The target is a DUF2267 domain-containing protein, and the sequence used here may represent a single domain of it. Its binding site is a broad, mostly helical surface that includes two loops and mixes hydrophobic side chains with several acidic ones.

Target sequence: MSDERSLTEVLAAALVNLAWTIEAAPGEILEPRFAVLWGESLAGDLCGMTADQSAEFVRIIHAMPGVDPAFAEGLIEMVSWSHSEGGGEV

The starting design is an 88-residue minibinder with three helices and a long loop between the second and third.

Starting sequence: SLKEYIKKLRKAIDDFKDATDALENKGDASSDEKNAVKIAKAIVKDSKKLLKKLEEPLKKYGDEPIKGAKKPPKSIFDYGIEFLKNNN

The predicted pose of the binder on its target:
């Protein structure tokens, strides 16, 4: 693939799919407290991104076909918070 | 069902872990790629904890839905943002 999915792009896409699997789970199957805890943990983990990495992740999410728009918007907002607003990160 | 969901979740985690390992093992990784691997490994760890929490009820109670559980009113990302606000 010439415009290619770098390994970083494959990683980002796999993360988006993982996040969707958790977000879309019915509450009677995935207890909501565990889903919320995972989301909070993800936010903390993503604070380690550089500004360039955050921007690249956002671009990858925008370019992914078939992603639910509301889900994508929420994920992008959280990525932006991890970098810019919450962002006195180590 | 819970069994079917656990299979789906495990596959998604395994795929993410495989992508993490591929990036780690490619050699000549840049500083940014090494940082991405570090972050991704933390995410794998957190995701395996989640899977483990689902496997406990399956082992103990079998393939039974959690009675009365409801989806949160907000997405997991809105809660993630609130977490960041409260820790800064």
């Amino acid at each position: 693939m010439s415009d290619e999915r770098s390994l970083t792009e494959v990683l980002a896409a796999a993360l988006v799919n993982l996040a969707w699997t958790i977000e879309a789970a019915p509450g009677e199957i995935l207890e909501p407290r565990f889903a919320v805890l995972w989301g909070e943990s993800l936010a903390g983990d993503l604070c380690g991104m550089t500004a360039d990495q955050s921007a690249e992740f956002v671009r990858i999410i925008h370019a992914m076909p078939g992603v639910d728009p509301a889900f994508a918007e929420g994920l992008i907002e959280m990525v932006s918070w991890s970098h810019s607003e919450g962002g006195g990160e180590v | 069902s819970l069994k079917e969901y656990i299979k789906k979740l495990r596959k998604a985690i395994d795929d993410f872990k495989d992508a993490t390992d591929a990036l780690e093992n490619k050699g000549d990784a840049s500083s940014d790629e090494k940082n991405a691997v570090k972050i991704a490994k933390a995410i794998v760890k957190d995701s395996k904890k989640l899977l483990k929490k689902l496997e406990e009820p399956l082992k103990k109670y079998g393939d039974e839905p959690i009675k009365g559980a409801k989806k949160p009113p907000k997405s997991i990302f809105d809660y993630g943002i609130e977490f960041l606000k409260n820790n800064n």

All structures, and the direction of every change in binding, are computational predictions unconfirmed by measurement. Each round mutates the baseline, the best binder so far, and its mutations are carried forward only if the variant ranks better.

## Round 1

I39N+I81F replaces two isoleucines: I39 in helix 2 rests against target L46, G48 and M49, and I81 in helix 3 against target E77, M78 and W81. The variant ranks worse. F81 keeps the same partners while N39 loses them, so the lost hydrophobic packing at position 39 is the likelier cause.

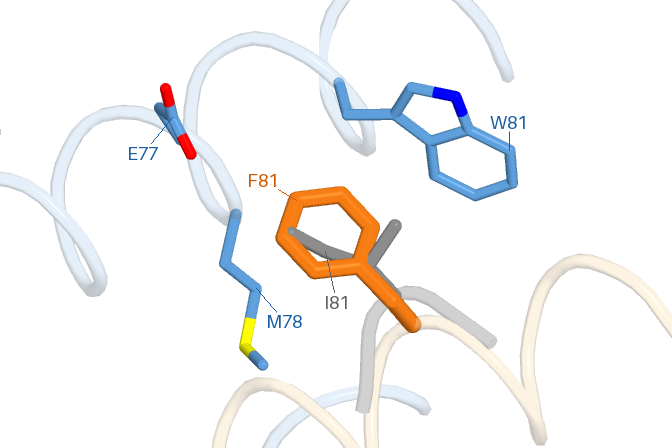
I81F beside target E77, M78 and W81, with the old side chain gray, the new one orange and target residues blue. These views use one predicted model apiece and draw its polar contacts as dashes; some don't hold up in repeat predictions, and the text doesn't count them.

## Round 2

A69V+F83R alters a loop alanine that grazes target G27, E28 and P32, and a helix 3 phenylalanine lying against target E40. The ranking is essentially unchanged. V69 settles against target G27 and P32, and R83 forms a salt bridge with target E40, but these additions bring no evident net benefit.

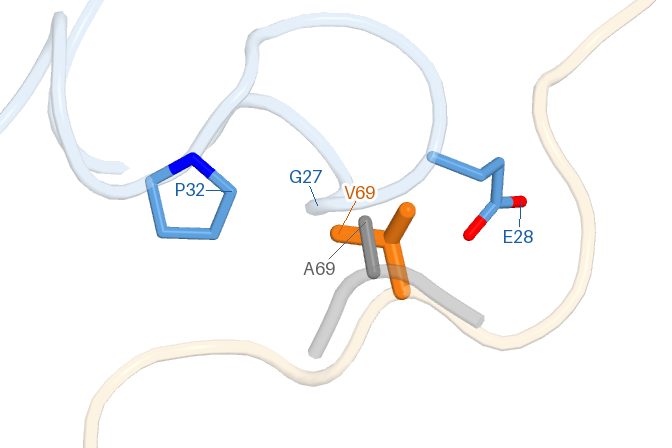
A69V with target G27, E28 and P32.

## Round 3

In L2R+I81V, a helix 1 leucine skimming target I29 becomes charged, and the isoleucine on target E77, M78 and W81 is shortened. The variant is equivalent by the score. R2 engages target I29, and V81 retains target M78 and W81, which may be the contacts that matter there.

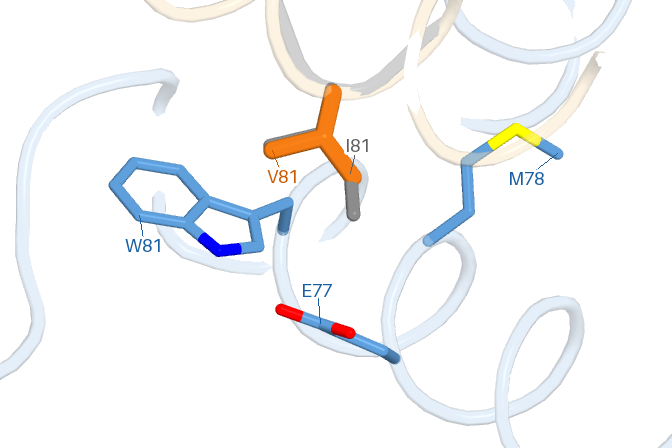
I81V with target E77, M78 and W81.

## Round 4

L2M+P72R changes the leucine near target I29 and a loop proline touching target P32 and V36. The variant is expected to be a stronger binder and becomes the baseline.

M2 now contacts target I29. R72 keeps the proline's partners, adds target A35, and forms both a salt bridge with target E23 and a hydrogen bond to its backbone. Arginine plausibly suits this spot because its aliphatic stem can cover nonpolar residues while its charged tip reaches the acid, although the two mutations are not tested separately.

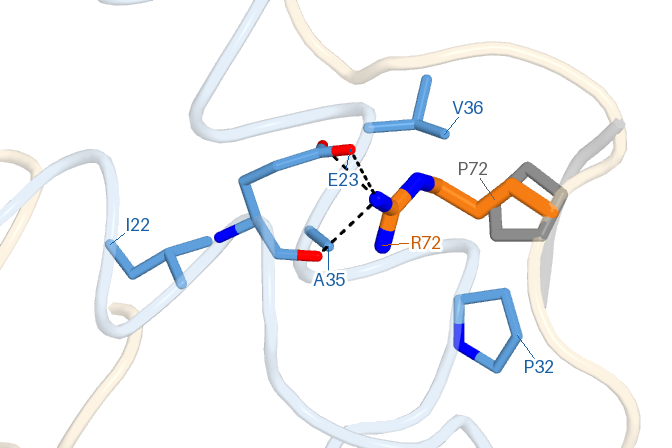
P72R with target E23, P32, A35 and V36.

## Round 5

A22L+A40S+K53I+D63N involves A22, marginally touching target L7; A40, on target L11; K53, on target F34; and D63, which has no stable partner. The modelled interaction stays about as strong. Each replacement keeps its predecessor's contact pattern, suggesting tolerant positions.

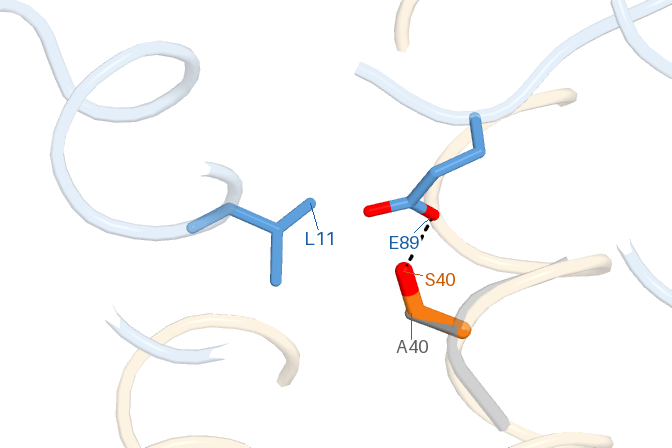
A40S with target L11 and E89.

## Round 6

K8E+A42S+R72P+G80I changes the residues contacting target T21, D45 and E23, respectively, and a glycine lying loosely by target G39, E40, A43 and M78. The result is inferior by the score. S42 hydrogen-bonds to target D45 and I80 gains packing, but P72 retains only target P32, and E8 draws away from target T21. Losing the arginine's bonds to target E23 is a likely contributor.

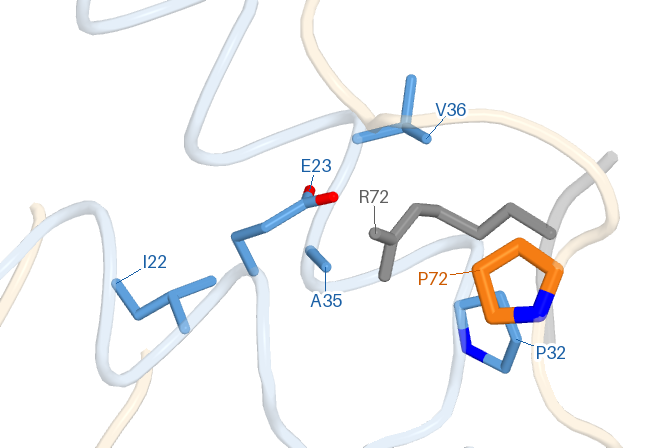
R72P with target I22, E23, P32, A35 and V36.

## Round 7

K71A+Y79R replaces a loop lysine hydrogen-bonded to the backbone of target E23 and a helix 3 tyrosine on target V36. The modelled interaction gets weaker. R79 keeps that contact and pairs with target E40, but A71 leaves the interface and neighbouring R72 loses target A35 and V36. The lysine may help seat the loop, though a cost from R79 cannot be excluded.

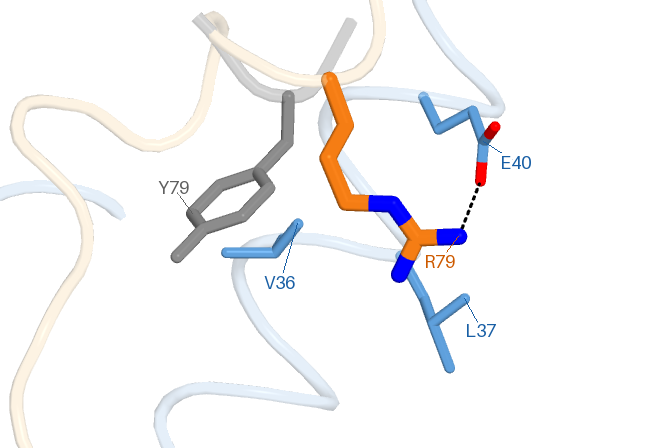
Y79R with target V36, L37 and E40.

## Round 8

In I13W+L50R+S75N+F83H, L50 of helix 2 sits among target I22, L30, F34 and W38. Binder I13 and S75 graze target L18 and E23, respectively, and F83 meets target E40. The variant ranks worse. R50 reaches target L37 and hydrogen-bonds to target S41 but gives up target I22 and L30, while the other replacements keep their partners. A charge probably fits this hydrophobic patch poorly.

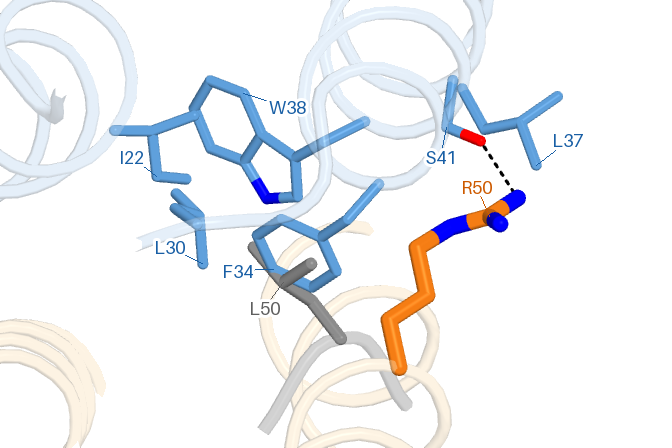
L50R with target I22, L30, F34, L37, W38 and S41.

## Round 9

I39S+K71Y+Y79R+I81V revisits the isoleucine by target L46 and M49, the lysine bonded to target E23, and the residues on target V36 and W81. A weaker binder is predicted. S39 trades its packing for a hydrogen bond to the backbone of target D45, Y71 loses the lysine's bond, and V81 loses target W81. Binder N35 and R72 also shed polar contacts, and R79's salt bridge with target E40 apparently cannot compensate.

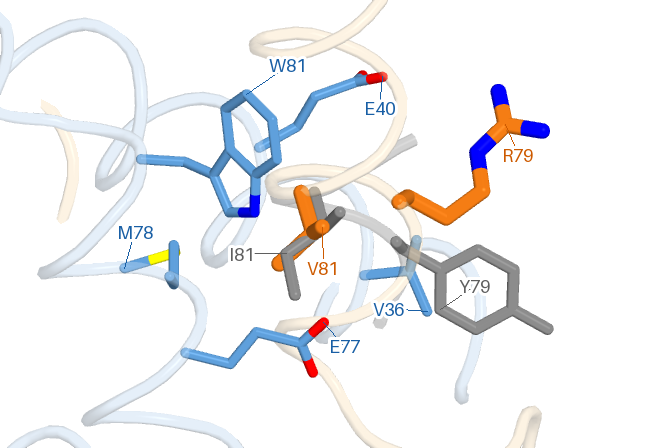
I81V and Y79R with target V36, E40, E77, M78 and W81.

## Round 10

N35Y+I76S changes an asparagine hydrogen-bonded to target G48 and Q53, and an isoleucine nestled against target E23, A35 and W38. The variant is inferior by the score. Y35 bonds to the backbone of target G48 and M49, while nearby binder I39 loses target L46 and G48. S76 adds a hydrogen bond to target E23 but lacks the isoleucine's packing. Either loss of nonpolar contact could be responsible.

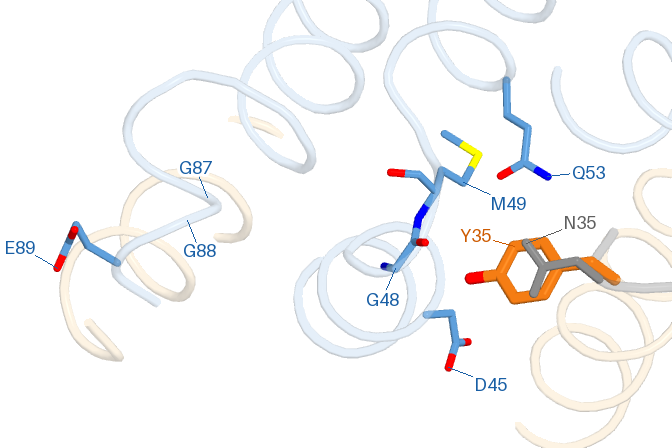
N35Y with target D45, G48, M49 and Q53.

## Round 11

Y5F+R72P replaces the tyrosine hydrogen-bonded to the backbone of target T21 and the arginine paired with target E23. The modelled interaction weakens. F5 keeps all the ring's packing and P72 still meets target P32 and V36, so the missing polar bonds probably explain the result, in unknown proportions.

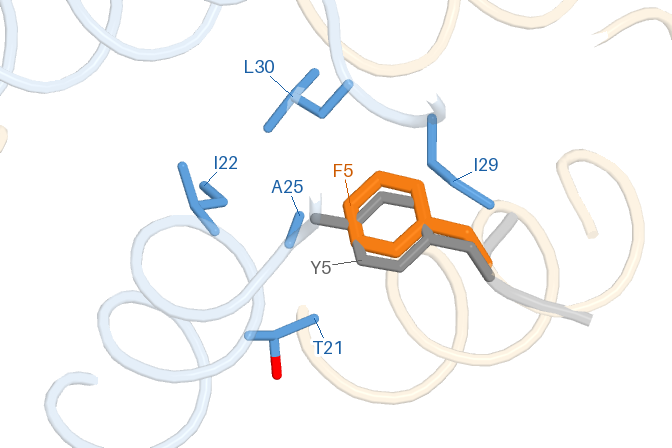
Y5F with target T21, A25, I29 and L30.

## Round 12

K8F+K26Q+E33D+I66A alters lysines on target T21 and L7, a glutamate near target T8, and a loop isoleucine that touches target E28 and bonds with it backbone to backbone. The variant ranks about the same. Q26 and D33 keep their neighbours, F8 loosens its contact, and A66 has no lasting partner. The link to target E28 thus appears dispensable here.

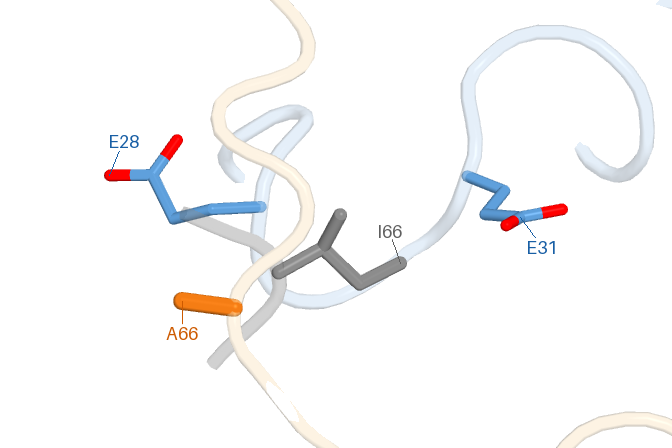
I66A with target E28 and E31.

## Round 13

In A36F+A42R+D46T+G80M, A36 and G80 only brush the target, A42 touches target D45, and D46 rests on target S41 close to that same acid. The variant is expected to bind more weakly.

F36 meets target T8 and L11, R42 pairs with target D45, T46 hydrogen-bonds to target S41, and M80 contacts target G39, L42, A43 and M78. These gains do not explain the outcome. Binder R72 and F77 lose target V36 and A19, respectively, perhaps because the added bulk shifts the fit.

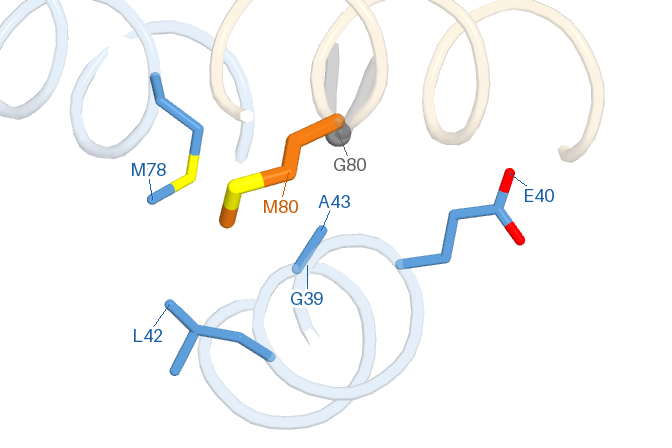
G80M with target G39, L42, A43 and M78.

## Round 14

A22L+A40S+P57I+F83Y changes the alanines by target L7 and L11, a helix 2 proline without a stable partner, and the phenylalanine on target E40. The variant is superior by the score, and all four mutations enter the baseline.

I57 reaches target F34, while the other three keep their previous partners. Isoleucine may both extend the hydrophobic contact and suit the helix better than proline. Since A22L and A40S belonged to the neutral set in round 5, P57I and F83Y are the likelier contributors, but neither is isolated.

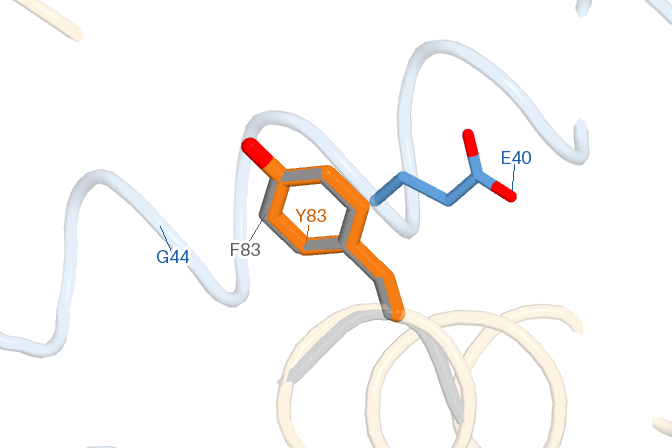
F83Y with target E40 and G44.

## Round 15

F16L+I43V+P65V+L84T affects F16, on target L11, A14, L15 and L18; I43, on target L15, L42 and D45; P65, on target E28; and L84, on target A43, W81 and S82. The variant ranks worse. V65 keeps its partner, but L16 loses target L18, V43 loses target L15, and T84 touches only target E85. The smaller side chains probably leave hydrophobic surface underfilled.

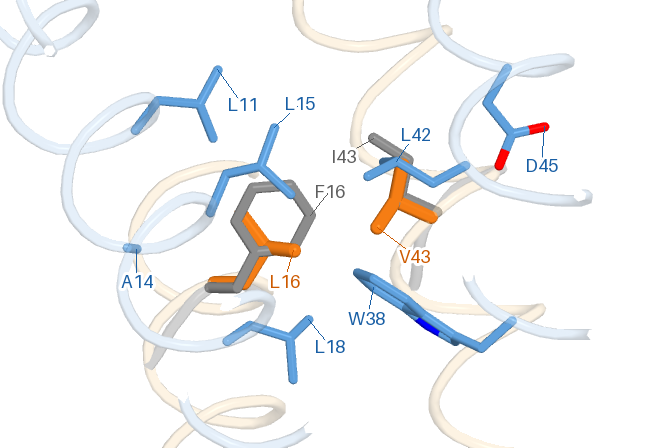
I43V and F16L with target L11, A14, L15, L18, L42 and D45.

## Round 16

L54E+I76L replaces a leucine on target L30 and the isoleucine against target E23, A35 and W38. Predicted binding is about unchanged. E54 retains its contact and hydrogen-bonds to the backbone of target E31. L76 keeps its partners and adds target I22, suggesting that either aliphatic residue can serve.

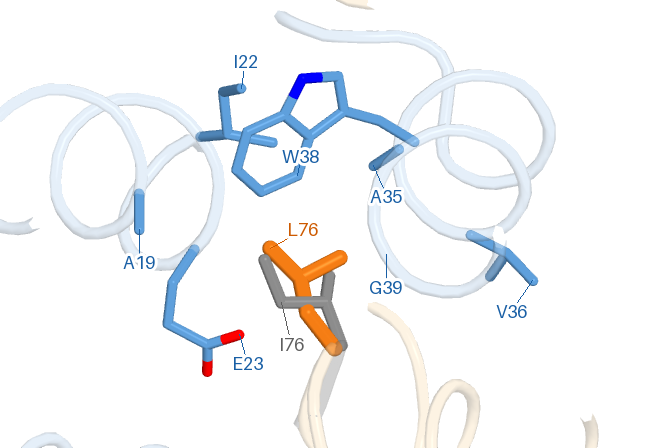
I76L with target I22, E23, A35 and W38.

## Round 17

M2L+Y5F+R72P+Y83F changes a methionine now only skimming target I29, the residues bonded to target T21 and E23, and the tyrosine on target E40. The modelled interaction gets weaker. L2 and F83 keep their neighbours, whereas F5 and P72 forfeit the same polar bonds as in round 11, again the likely cost.

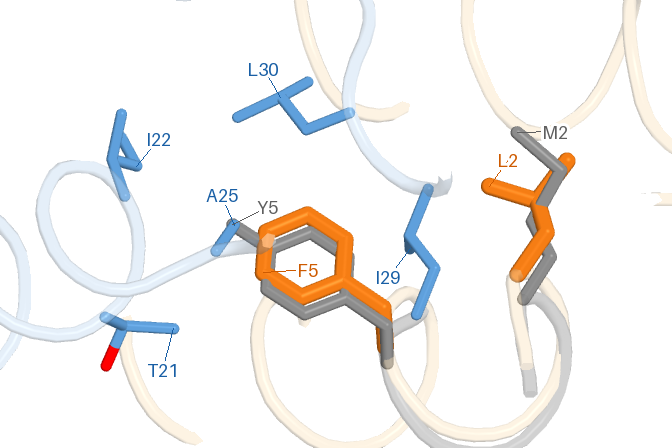
Y5F and M2L with target T21, A25, I29 and L30.

## Round 18

S40A+R72P restores the starting residues in place of the serine on target L11 and the arginine paired with target E23. The result is inferior by the score. A40 still meets target L11, but P72 holds only target P32. Because alanine and serine looked interchangeable in round 5, the arginine's loss is the more probable cause.

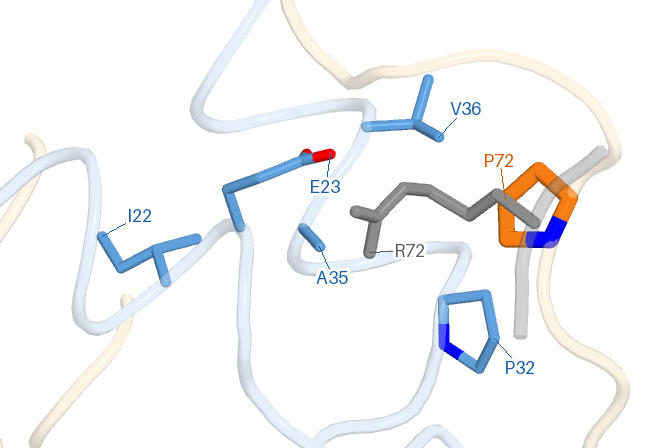
R72P with target E23, P32, A35 and V36.

## Round 19

L9F+A12G+I66M+F77Y involves L9, on target T21 and I22; A12, on target L18; I66, on target E28 and E31; and F77, enclosed by target A19, F71, G74, L75 and M78. A weaker binder is expected. F9 exchanges target T21 for L18, G12 largely releases target L18, M66 loses target E31, and Y77 loses target A19 and L75. A hydroxyl in a nonpolar pocket and a glycine within a helix are both plausible liabilities.

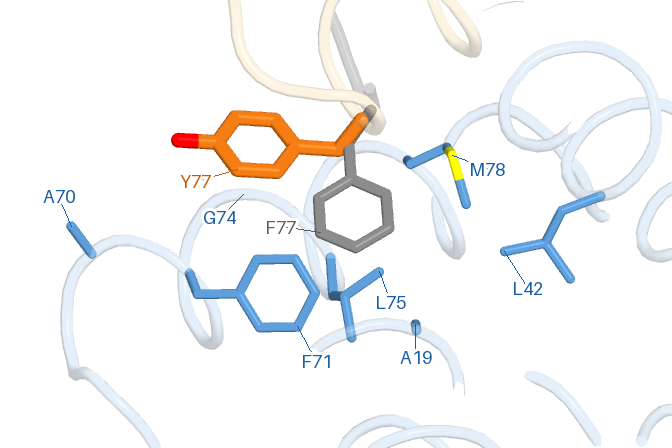
F77Y with target A19, F71, G74, L75 and M78.

## The final design and the target's preferences

The best design comes from round 14. It carries L2M+A22L+A40S+P57I+P72R+F83Y, ranks far better than the start and has a confidently predicted interface.

Final sequence: SMKEYIKKLRKAIDDFKDATDLLENKGDASSDEKNAVKISKAIVKDSKKLLKKLEEILKKYGDEPIKGAKKRPKSIFDYGIEYLKNNN

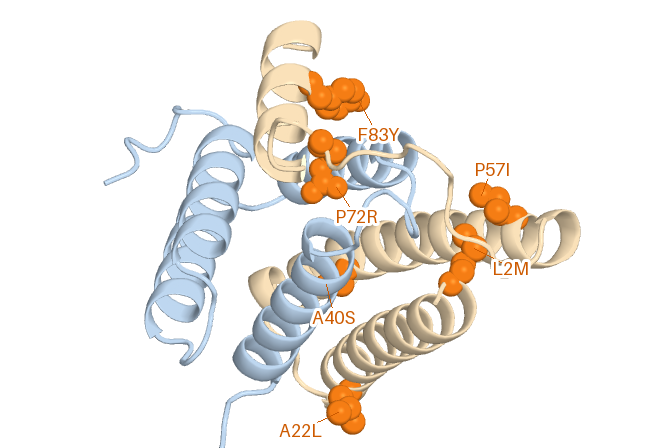
The final complex, with the target pale blue, the binder pale orange and side chains that differ from the start as orange spheres.

The predictions favor broad hydrophobic coverage from all three binder helices, although the grouped mutations make each position's role an inference. Binder F16 and I43 cover the surface around target L15, I39 meets target L46 and M49, and L50 and I57 adjoin target F34. In helix 3, the preferred residues are isoleucine or leucine at 76, phenylalanine at 77 and leucine at 84.

The favored polar contacts cluster around target T21 to A25. Arginine at binder position 72, paired with target E23, has the most consistent support, since every variant reverting it ranks worse. Binder Y5 and K71 add hydrogen bonds to the target backbone there, while positions 66, 69 and 83 appear more tolerant.

The predictions disfavor making the central hydrophobic residues smaller, polar or charged. New salt bridges to target E40 or D45, and added bulk at binder position 80, occur in no improved variant and offer no predicted substitute for the existing packing.